The binder covered a patch of strands and loops on the tRNA-binding domain of the phenylalanine--tRNA ligase beta subunit from Syntrophus aciditrophicus. This surface mixes hydrophobic side chains with exposed backbone, several basic residues and an acidic stretch of helix. Every structure and outcome here was computed, with no binding measurement behind it.

Target sequence: GPSFSNVVVARIIALRRHPNADKLSLCEVTTGDETLPIVCGAPNIHVGDVVPLARIGAEIPGGYTIKRSKIRGELSEGMLCSEEELGIGEDTTGVMILPPNLPLGEDLA

Starting design, a 76-residue minibinder: MTREEIKKAMEEILEKAMEENKADFNIELQLFAQLVEDALNGEFDEKKAARIYRHLARIFSEEEIEKLKKLLEELQ

Predicted starting complex, target first:
């Protein structure tokens, strides 16, 4: 089975530049049930994109657990994932963009 | 250095690495934030940190890793 857990289908519903870091974005991301603030360093995301969200407590390859964090002073309650970060591919160029018709909140594990 | 100056110095190391890589960097942001929070909260674990440093070494230079280690020691 996959070597990750607690990664779900989510959609970016708002996006703005991080006030203190030009390469970071502040995202509002919905799982259908909740909307979460996420700080993201990937260059390829847009409002409306459907993406893998590792929730707080998610286990990802390398033995890492995703935690609530502050990144350059802004709250992040999860992590948007690339194929490489999920261990399902080698693409490191950005966050994995999922088919737009996937149900929000669906477990990707 | 003050805690604020240490935090700023560490953030500058991260920002420079992000500029040089131009790719997805989200797990590194997470792991970096965890090291800082662990140090500030008196929860720094050397085994966890060593694993994270090995991961960060894929992206950060050895010099940058050494600077980060020294700053984290001072932050504790």
């Amino acid at each position: 089975g996959p070597s990750f857990s607690n990664v779900v289908v989510a959609r970016i519903i708002a996006l703005r530049r991080h006030p203190n870091a030009d390469k970071l974005s502040l995202c509002e991301v919905t799982t259908g049930d909740e909307t979460l603030p996420i700080v993201c360093g990937a260059p390829n995301i847009h409002v409306g994109d459907v993406v893998p969200l590792a929730r707080i407590g998610a286990e990802i390859p390398g033995g890492y657990t995703i935690k609530r964090s502050k990144i350059r002073g802004e709250l992040s309650e999860g992590m948007l994932c690339s194929e490489e970060e999920l261990g399902i591919g080698e693409d490191t160029t950005g966050v994995m963009i999922l088919p737009p018709n996937l149900p929000l909140g669906e477990d990707l594990a | 250095m003050t805690r604020e100056e240490i935090k700023k110095a560490m953030e500058e190391i991260l920002e420079k690495a992000m500029e040089e890589n131009k790719a997805d960097f989200n797990i590194e942001l997470q792991l970096f934030a965890q090291l800082v929070e662990d140090a500030l909260n008196g929860e720094f674990d050397e085994k966890k940190a060593a694993r994270i440093y090995r991961h960060l070494a894929r992206i950060f230079s050895e010099e940058e890793i050494e600077k980060l280690k020294k700053l984290l020691e001072e932050l504790q």

In the starting model, the binder's second helix lay across target Ile60, Tyr64, Ile66, Ile71 and Met79, and the loop leading into it met target Thr92. The first helix reached target Arg72, while the third rested against target Tyr64. All mutations were in the binder, and each variant was built from and compared with the incumbent, the best design up to that point.

The first variant changed Leu29 to Asn and Leu31 to Tyr in the second helix. Leu29 had rested on target Leu24 and Ile71, and Leu31 on target Tyr64. My guess from the modeling is that this pair weakened binding severely. No reliable complex emerged, so there were no new contacts to inspect. Asparagine is a poor partner for aliphatic side chains and tyrosine needs more room than leucine, so either could have been responsible.

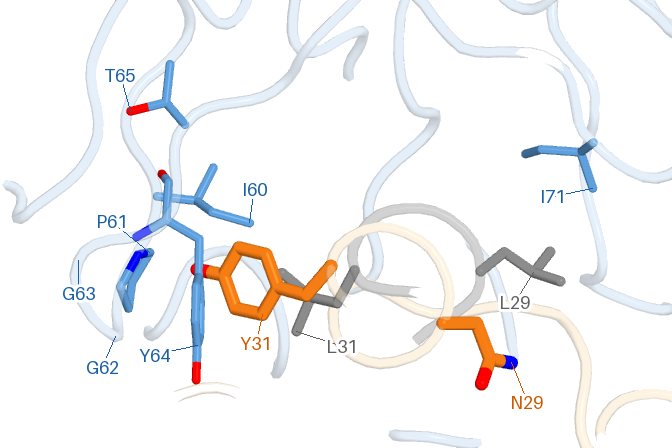
Leu29 to Asn and Leu31 to Tyr, laid onto the earlier pose near target Tyr64 and Ile71, with old side chains gray, new ones orange and target residues blue. Dashes in these pictures mark polar contacts in a single prediction; the text goes by what most predictions agree on, which may be fewer bonds.

Next came Lys22 to Glu, at a loop position that only grazed target Pro43, with Leu31 to Arg, at the contact with target Tyr64. Introduce these and what you get is a steep decline in predicted binding. The binder could not be placed with confidence. A charge in place of the packed leucine seemed the likelier culprit, though the mutations were not tested separately.

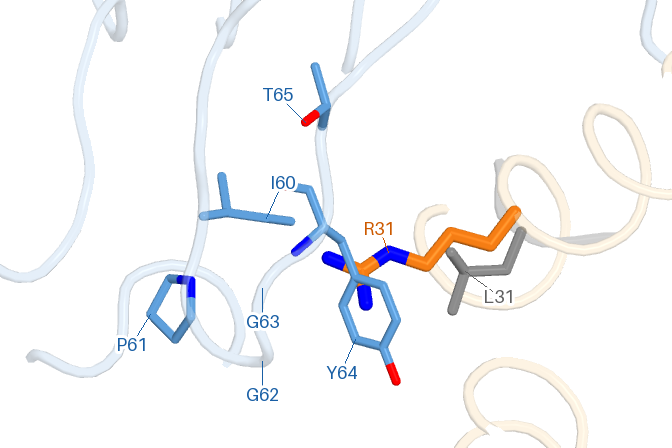
Leu31 to Arg, laid onto the earlier pose beside target Ile60 through Thr65.

Glu11 to Lys, in the first helix, reversed a charge that had paired with target Arg72. It came with Asn26 to Pro at the start of the second helix. Asn26 had touched target Cys40 and Met79, hydrogen-bonded to the backbone of target Gly41 and Leu80, and bonded through its own backbone to target Glu85. When the pair was modeled, the complex was greatly destabilized and had no dependable arrangement. Proline has neither a side-chain amide nor a backbone NH, so it probably dismantled that network, and the lysine may have added repulsion.

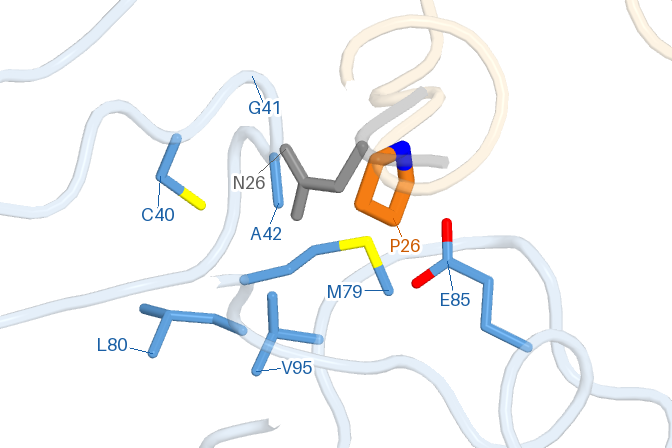
Asn26 to Pro, laid onto the earlier pose among target Cys40, Gly41, Met79, Leu80 and Glu85.

Ala33 to Leu was tried alone, at a second-helix site in faint contact with target Ser69, Lys70 and Ile71. The binder bearing it was predicted to stick far worse than the incumbent, and no trustworthy complex was found. A lightly touching alanine does not necessarily mark a cavity. Here its smallness probably let the helix lie close to the target strand.

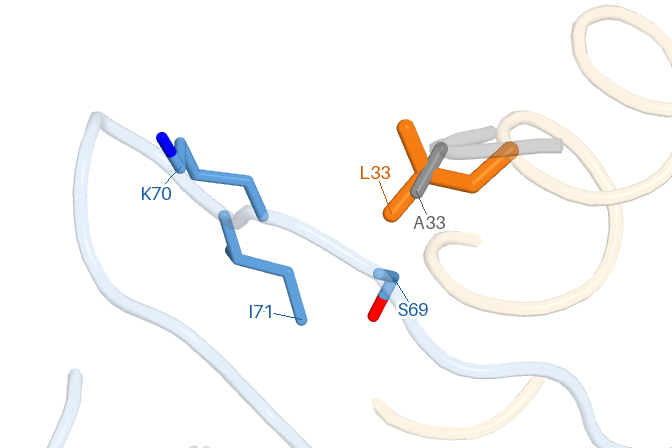
Ala33 to Leu opposite target Ser69, Lys70 and Ile71.

Asp24 to Phe was combined with Gln34 to Leu. The loop aspartate had lain against target Ser82 and Gly94, near Glu85, with a backbone hydrogen bond to target Thr92. Gln34, in the second helix, had bonded to the backbone of target Thr65 and leaned on target Lys67. The computed verdict: strongly detrimental. Phe24 touched target Gly41 instead, Leu34 hardly reached target Lys67, and both hydrogen bonds disappeared. Binder Gln30 and Arg51 also lost contacts, suggesting that these hydrophobic replacements disturbed how the binder sat.

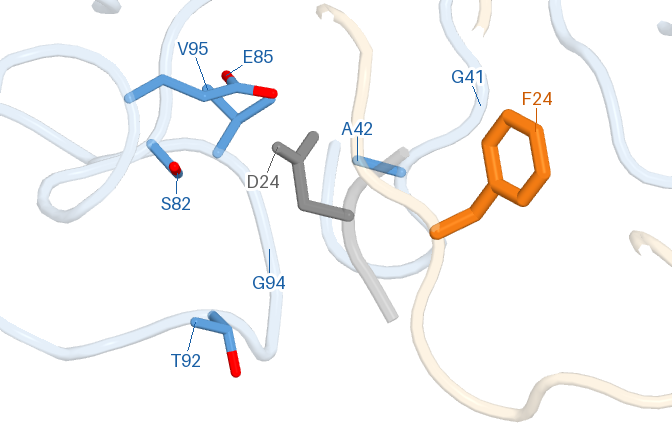
Asp24 to Phe near target Gly41, Ser82, Glu85 and Thr92.

Arg51 to Lys altered a third-helix residue that had rested on target Tyr64 and hydrogen-bonded to the backbone of target Gly63. Going by the prediction, this variant would presumably bind more strongly than the incumbent, and it was carried forward. Lysine kept the tyrosine contact and bonded to the backbone of target Gly62 instead. The smaller cation may have fitted that turn more easily, but such similar contacts did not really explain the gain.

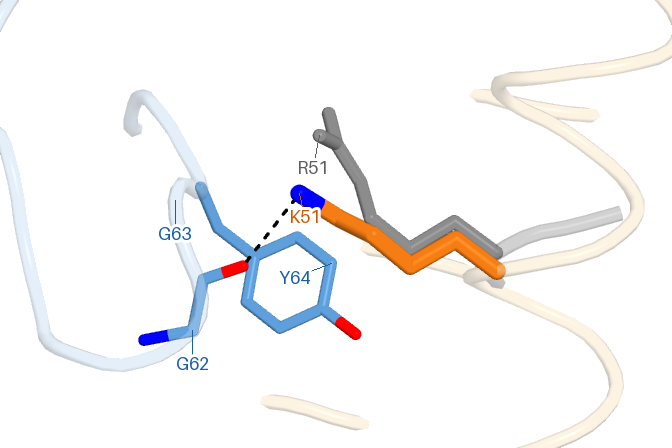
Arg51 to Lys beside target Gly62, Gly63 and Tyr64.

Gln30 to Tyr replaced a second-helix side chain that had lain on target Ile66 and Met79 and bonded to the backbone of target Lys67. My reading of the prediction is that it weakened binding. The tyrosine reached target Ile71 as well as Met79, and hydrogen-bonded to target Ser76 and the backbone of target Val39 and Gly78. However, binder Glu11 lost its salt bridge to target Arg72, and binder Asp24 let go of target Thr92 and Gly94. Accommodating the ring apparently cost more elsewhere than it gained locally.

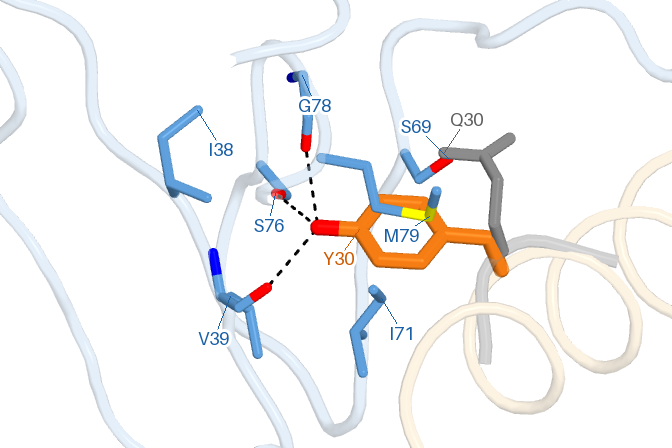
Gln30 to Tyr among target Val39, Ile71, Ser76, Gly78 and Met79.

Ala23 to Gln, in the loop, came with His55 to Arg, in the third helix. The alanine had only brushed target Thr92 and Thr93, while the histidine had touched and hydrogen-bonded to target Tyr64. Introducing both gave an improvement in predicted binding and a new incumbent. Gln23 hydrogen-bonded to target Thr92, and Arg55 stayed against the tyrosine while forming a salt bridge with target Glu84. Binder Lys51 also traded its bond to target Gly62 for one to target Tyr64. Both longer side chains had found polar partners, so either may have supplied the benefit.

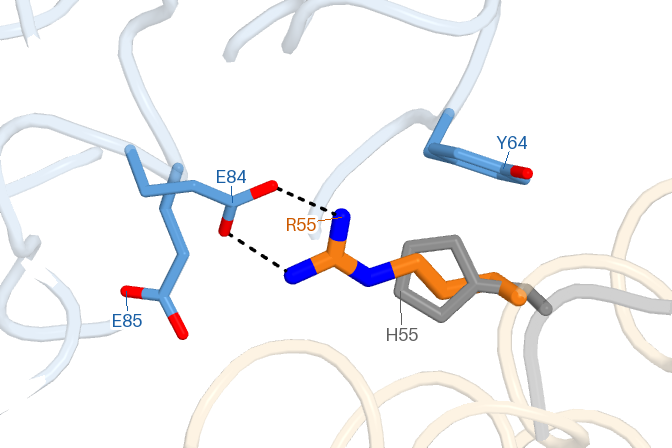
His55 to Arg near target Tyr64, Glu84 and Glu85.

Ile27 to Leu and Gln34 to Asp both fell in the second helix. Ile27 had touched target Met79 and Glu85, bonding to the latter through its backbone, and Gln34 had held target Thr65 and Lys67. When these were modeled, the complex was essentially unaffected in stability, and the incumbent stayed. Leu27 added contact with target Tyr64, and binder Asp34 and Asp38 formed salt bridges with target Lys67. The bond to target Thr65 was lost, though, and binder Gln30 switched hydrogen-bond partners. Gains and losses may have canceled.

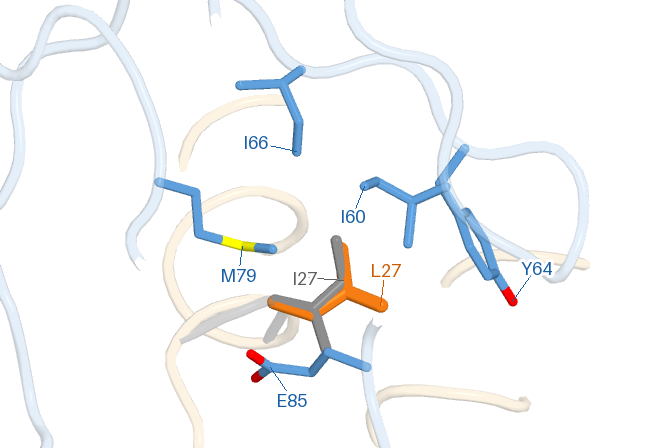
Ile27 to Leu among target Ile60, Tyr64, Ile66, Met79 and Glu85.

Glu15 to Val replaced a first-helix salt-bridge partner of target Arg72, while Asp24 to Glu lengthened the acid beside target Glu85, Thr92 and Gly94. The binder bearing both was expected to stick less well than the incumbent. Val15 touched the arginine but could not pair with its charge. Glu24 made broader contact, including a hydrogen bond to target Ser82, yet sat close to both target Glu84 and Glu85. Poorer electrostatics plausibly outweighed the extra packing, and binder Phe25, Asn26 and Lys51 lost contacts too.

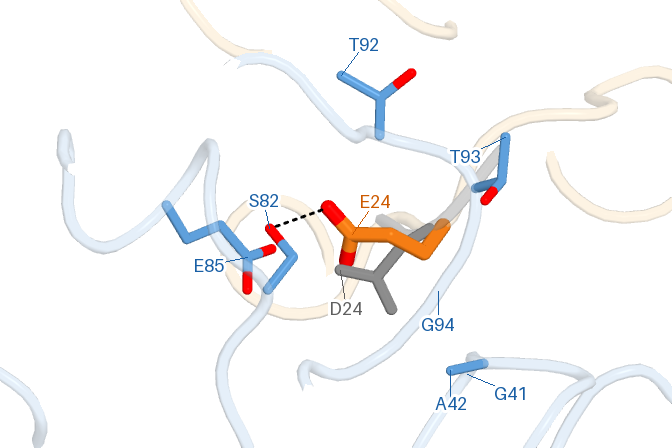
Asp24 to Glu near target Ala42, Ser82, Glu85 and Thr92.

Glu11 to Arg, at a residue lying against target Arg72, was paired with Ile27 to Val, at the contact with target Met79 and Glu85. The prediction's verdict: highly detrimental, with no credible docked structure. Arginine facing arginine could have been repulsive, and valine may have been too short to cover the methionine.

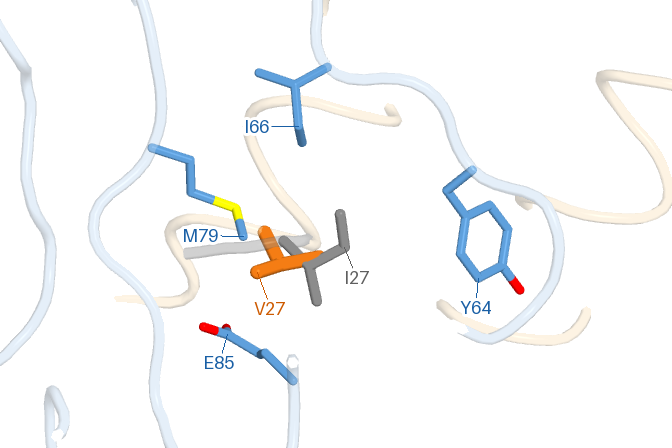
Ile27 to Val, laid onto the earlier pose near target Tyr64, Ile66, Met79 and Glu85.

Gln23 to Lys and Asp24 to Ser changed neighboring loop residues that had both hydrogen-bonded to target Thr92. This variant would presumably bind on par with the incumbent, according to the model, and it was not kept. Lys23 still touched the threonine but lost the hydrogen bond. Ser24 preserved the backbone bond and removed a negative charge near target Glu85, a relief that perhaps offset the loss.

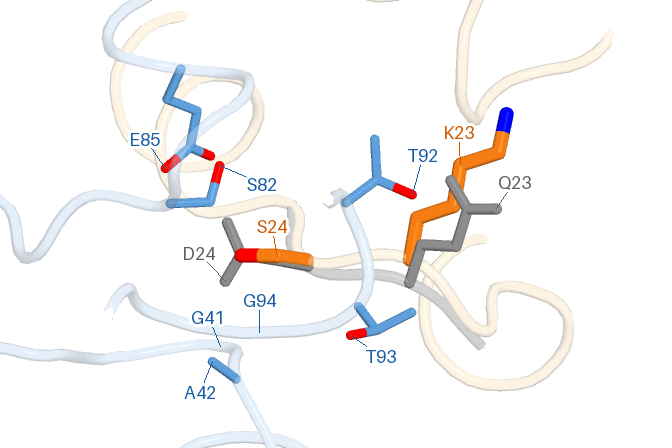
Gln23 to Lys and Asp24 to Ser beside target Glu85, Thr92, Thr93 and Gly94.

Asp24 to Asn was then tried with Ile27 to Leu, changing the acid near target Glu85 and the side chain on target Met79. My guess, following the computation, is that the pair strengthened binding, and it became the incumbent. Asn24 kept its contacts with target Thr92 and Gly94 and now hydrogen-bonded to target Glu85. Leu27 kept the isoleucine's contacts and added target Ile60 and Tyr64. Turning a likely repulsion into a hydrogen bond was an attractive explanation, since the earlier Leu27 variant had only tied. That variant also carried Asp34, however, so neither mutation's contribution was isolated.

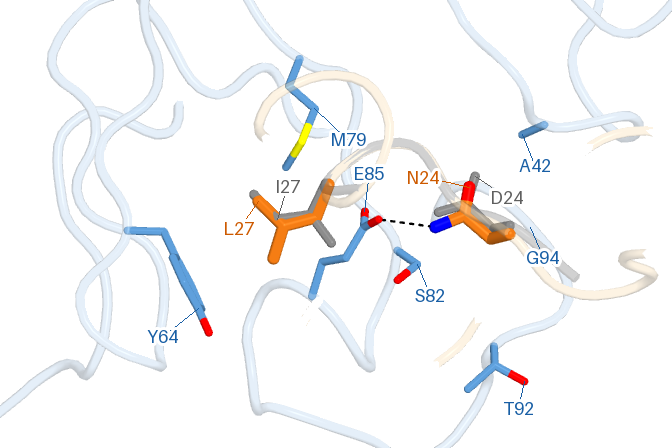
Asp24 to Asn and Ile27 to Leu with target Tyr64, Met79, Glu85 and Thr92.

Glu11 to Pro, at the contact with target Arg72, came with Phe25 to Met, where the loop's aromatic ring had rested on target Leu24 and Gly41. Introducing them brought a sharp decline in modeled binding and left the binder's placement uncertain. Proline may have distorted the first helix, and flexible methionine may have been a poor substitute for a flat ring.

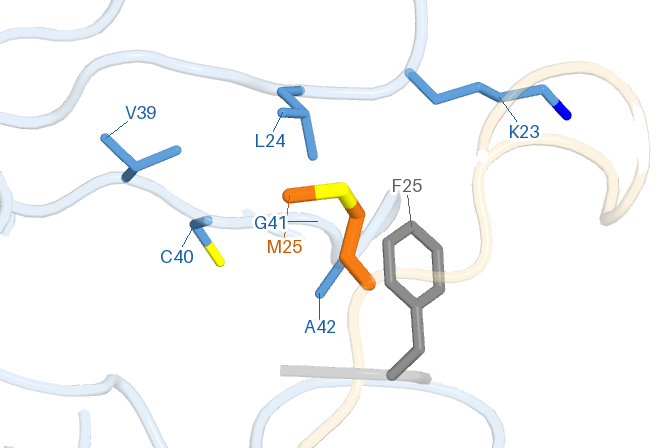
Phe25 to Met, laid onto the earlier pose near target Lys23, Leu24 and Gly41.

Phe25 to Tyr added a hydroxyl to that same ring, while Leu27 to Asn changed the residue lying on target Ile60, Tyr64, Met79 and Glu85. When this combination was modeled, the complex was badly destabilized, and no convincing binding mode appeared. An amide among those largely hydrophobic neighbors was probably costly, and the hydroxyl may have lacked room or a partner.

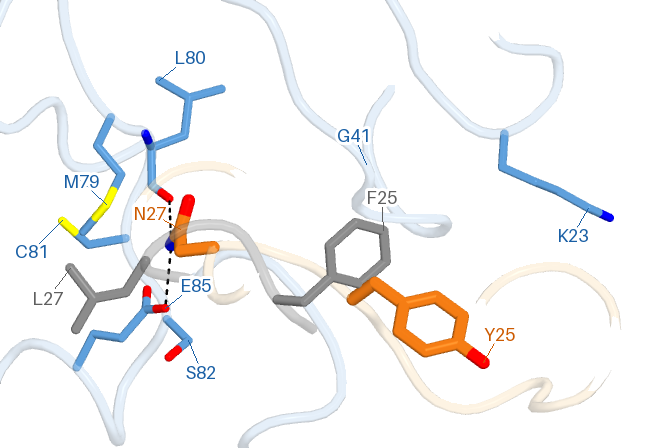
Phe25 to Tyr and Leu27 to Asn near target Lys23, Gly41, Met79 and Glu85.

Leu27 to Phe enlarged the side chain on that hydrophobic patch, and Arg55 to Tyr replaced the residue spanning target Tyr64 and Glu84. The binder bearing both was predicted to stick much worse than the incumbent. Phe27 touched the same residues as leucine, but binder Asn26 lost its backbone bond to target Glu85, hinting that the ring had nudged the helix. Tyr55 kept the contact with target Tyr64 and lost the salt bridge. Binder Arg58 paired with target Glu84 instead, apparently without making up the difference.

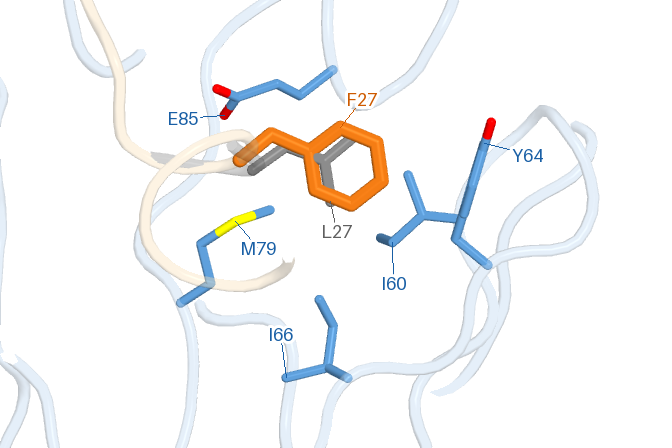
Leu27 to Phe among target Ile60, Tyr64, Ile66, Met79 and Glu85.

The best design overall carried Ala23 to Gln, Asp24 to Asn, Ile27 to Leu, Arg51 to Lys and His55 to Arg. It was predicted to bind far better than the starting design, with a confidently modeled interface.

Final sequence: MTREEIKKAMEEILEKAMEENKQNFNLELQLFAQLVEDALNGEFDEKKAAKIYRRLARIFSEEEIEKLKKLLEELQ

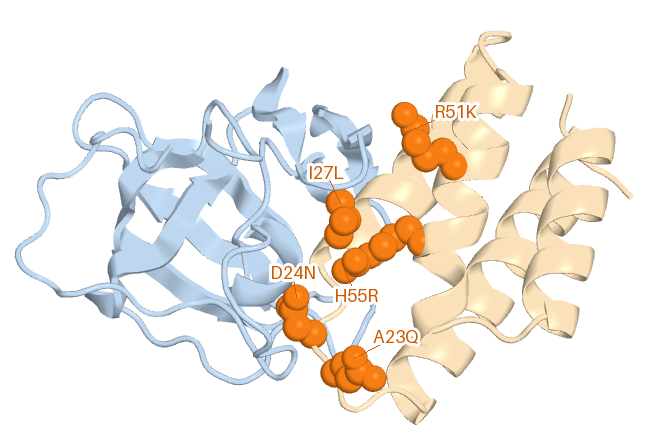
The whole final complex, with the target pale blue, the binder pale orange and the side chains that differ from the start as orange spheres.

The predictions favored an interface carried by the binder's loop and second helix. On the polar side, that meant neutral amides: Gln23 beside target Thr92, Asn24 bonding to target Glu85, and Asn26, Gln30 and Gln34 engaging exposed target backbone. On the hydrophobic side, it meant Phe25 and leucines at 27, 29 and 31, covering target Leu24, Ile60, Tyr64, Ile71 and Met79. Around the edge, the preferred binder had Glu15 facing target Arg72, Lys51 on target Tyr64 and Arg55 reaching target Glu84.

The clearest things to avoid, each tested alone, were the bulkier leucine at binder position 33 and tyrosine at 30. Paired mutations argued more tentatively against proline at 11 or 26, a positive charge at 11, an acid or aromatic ring at 24, polar replacements for the interface leucines, and anything smaller or larger than leucine at 27. New contacts tended to help predicted binding only when the loop and second helix kept their hold on the target.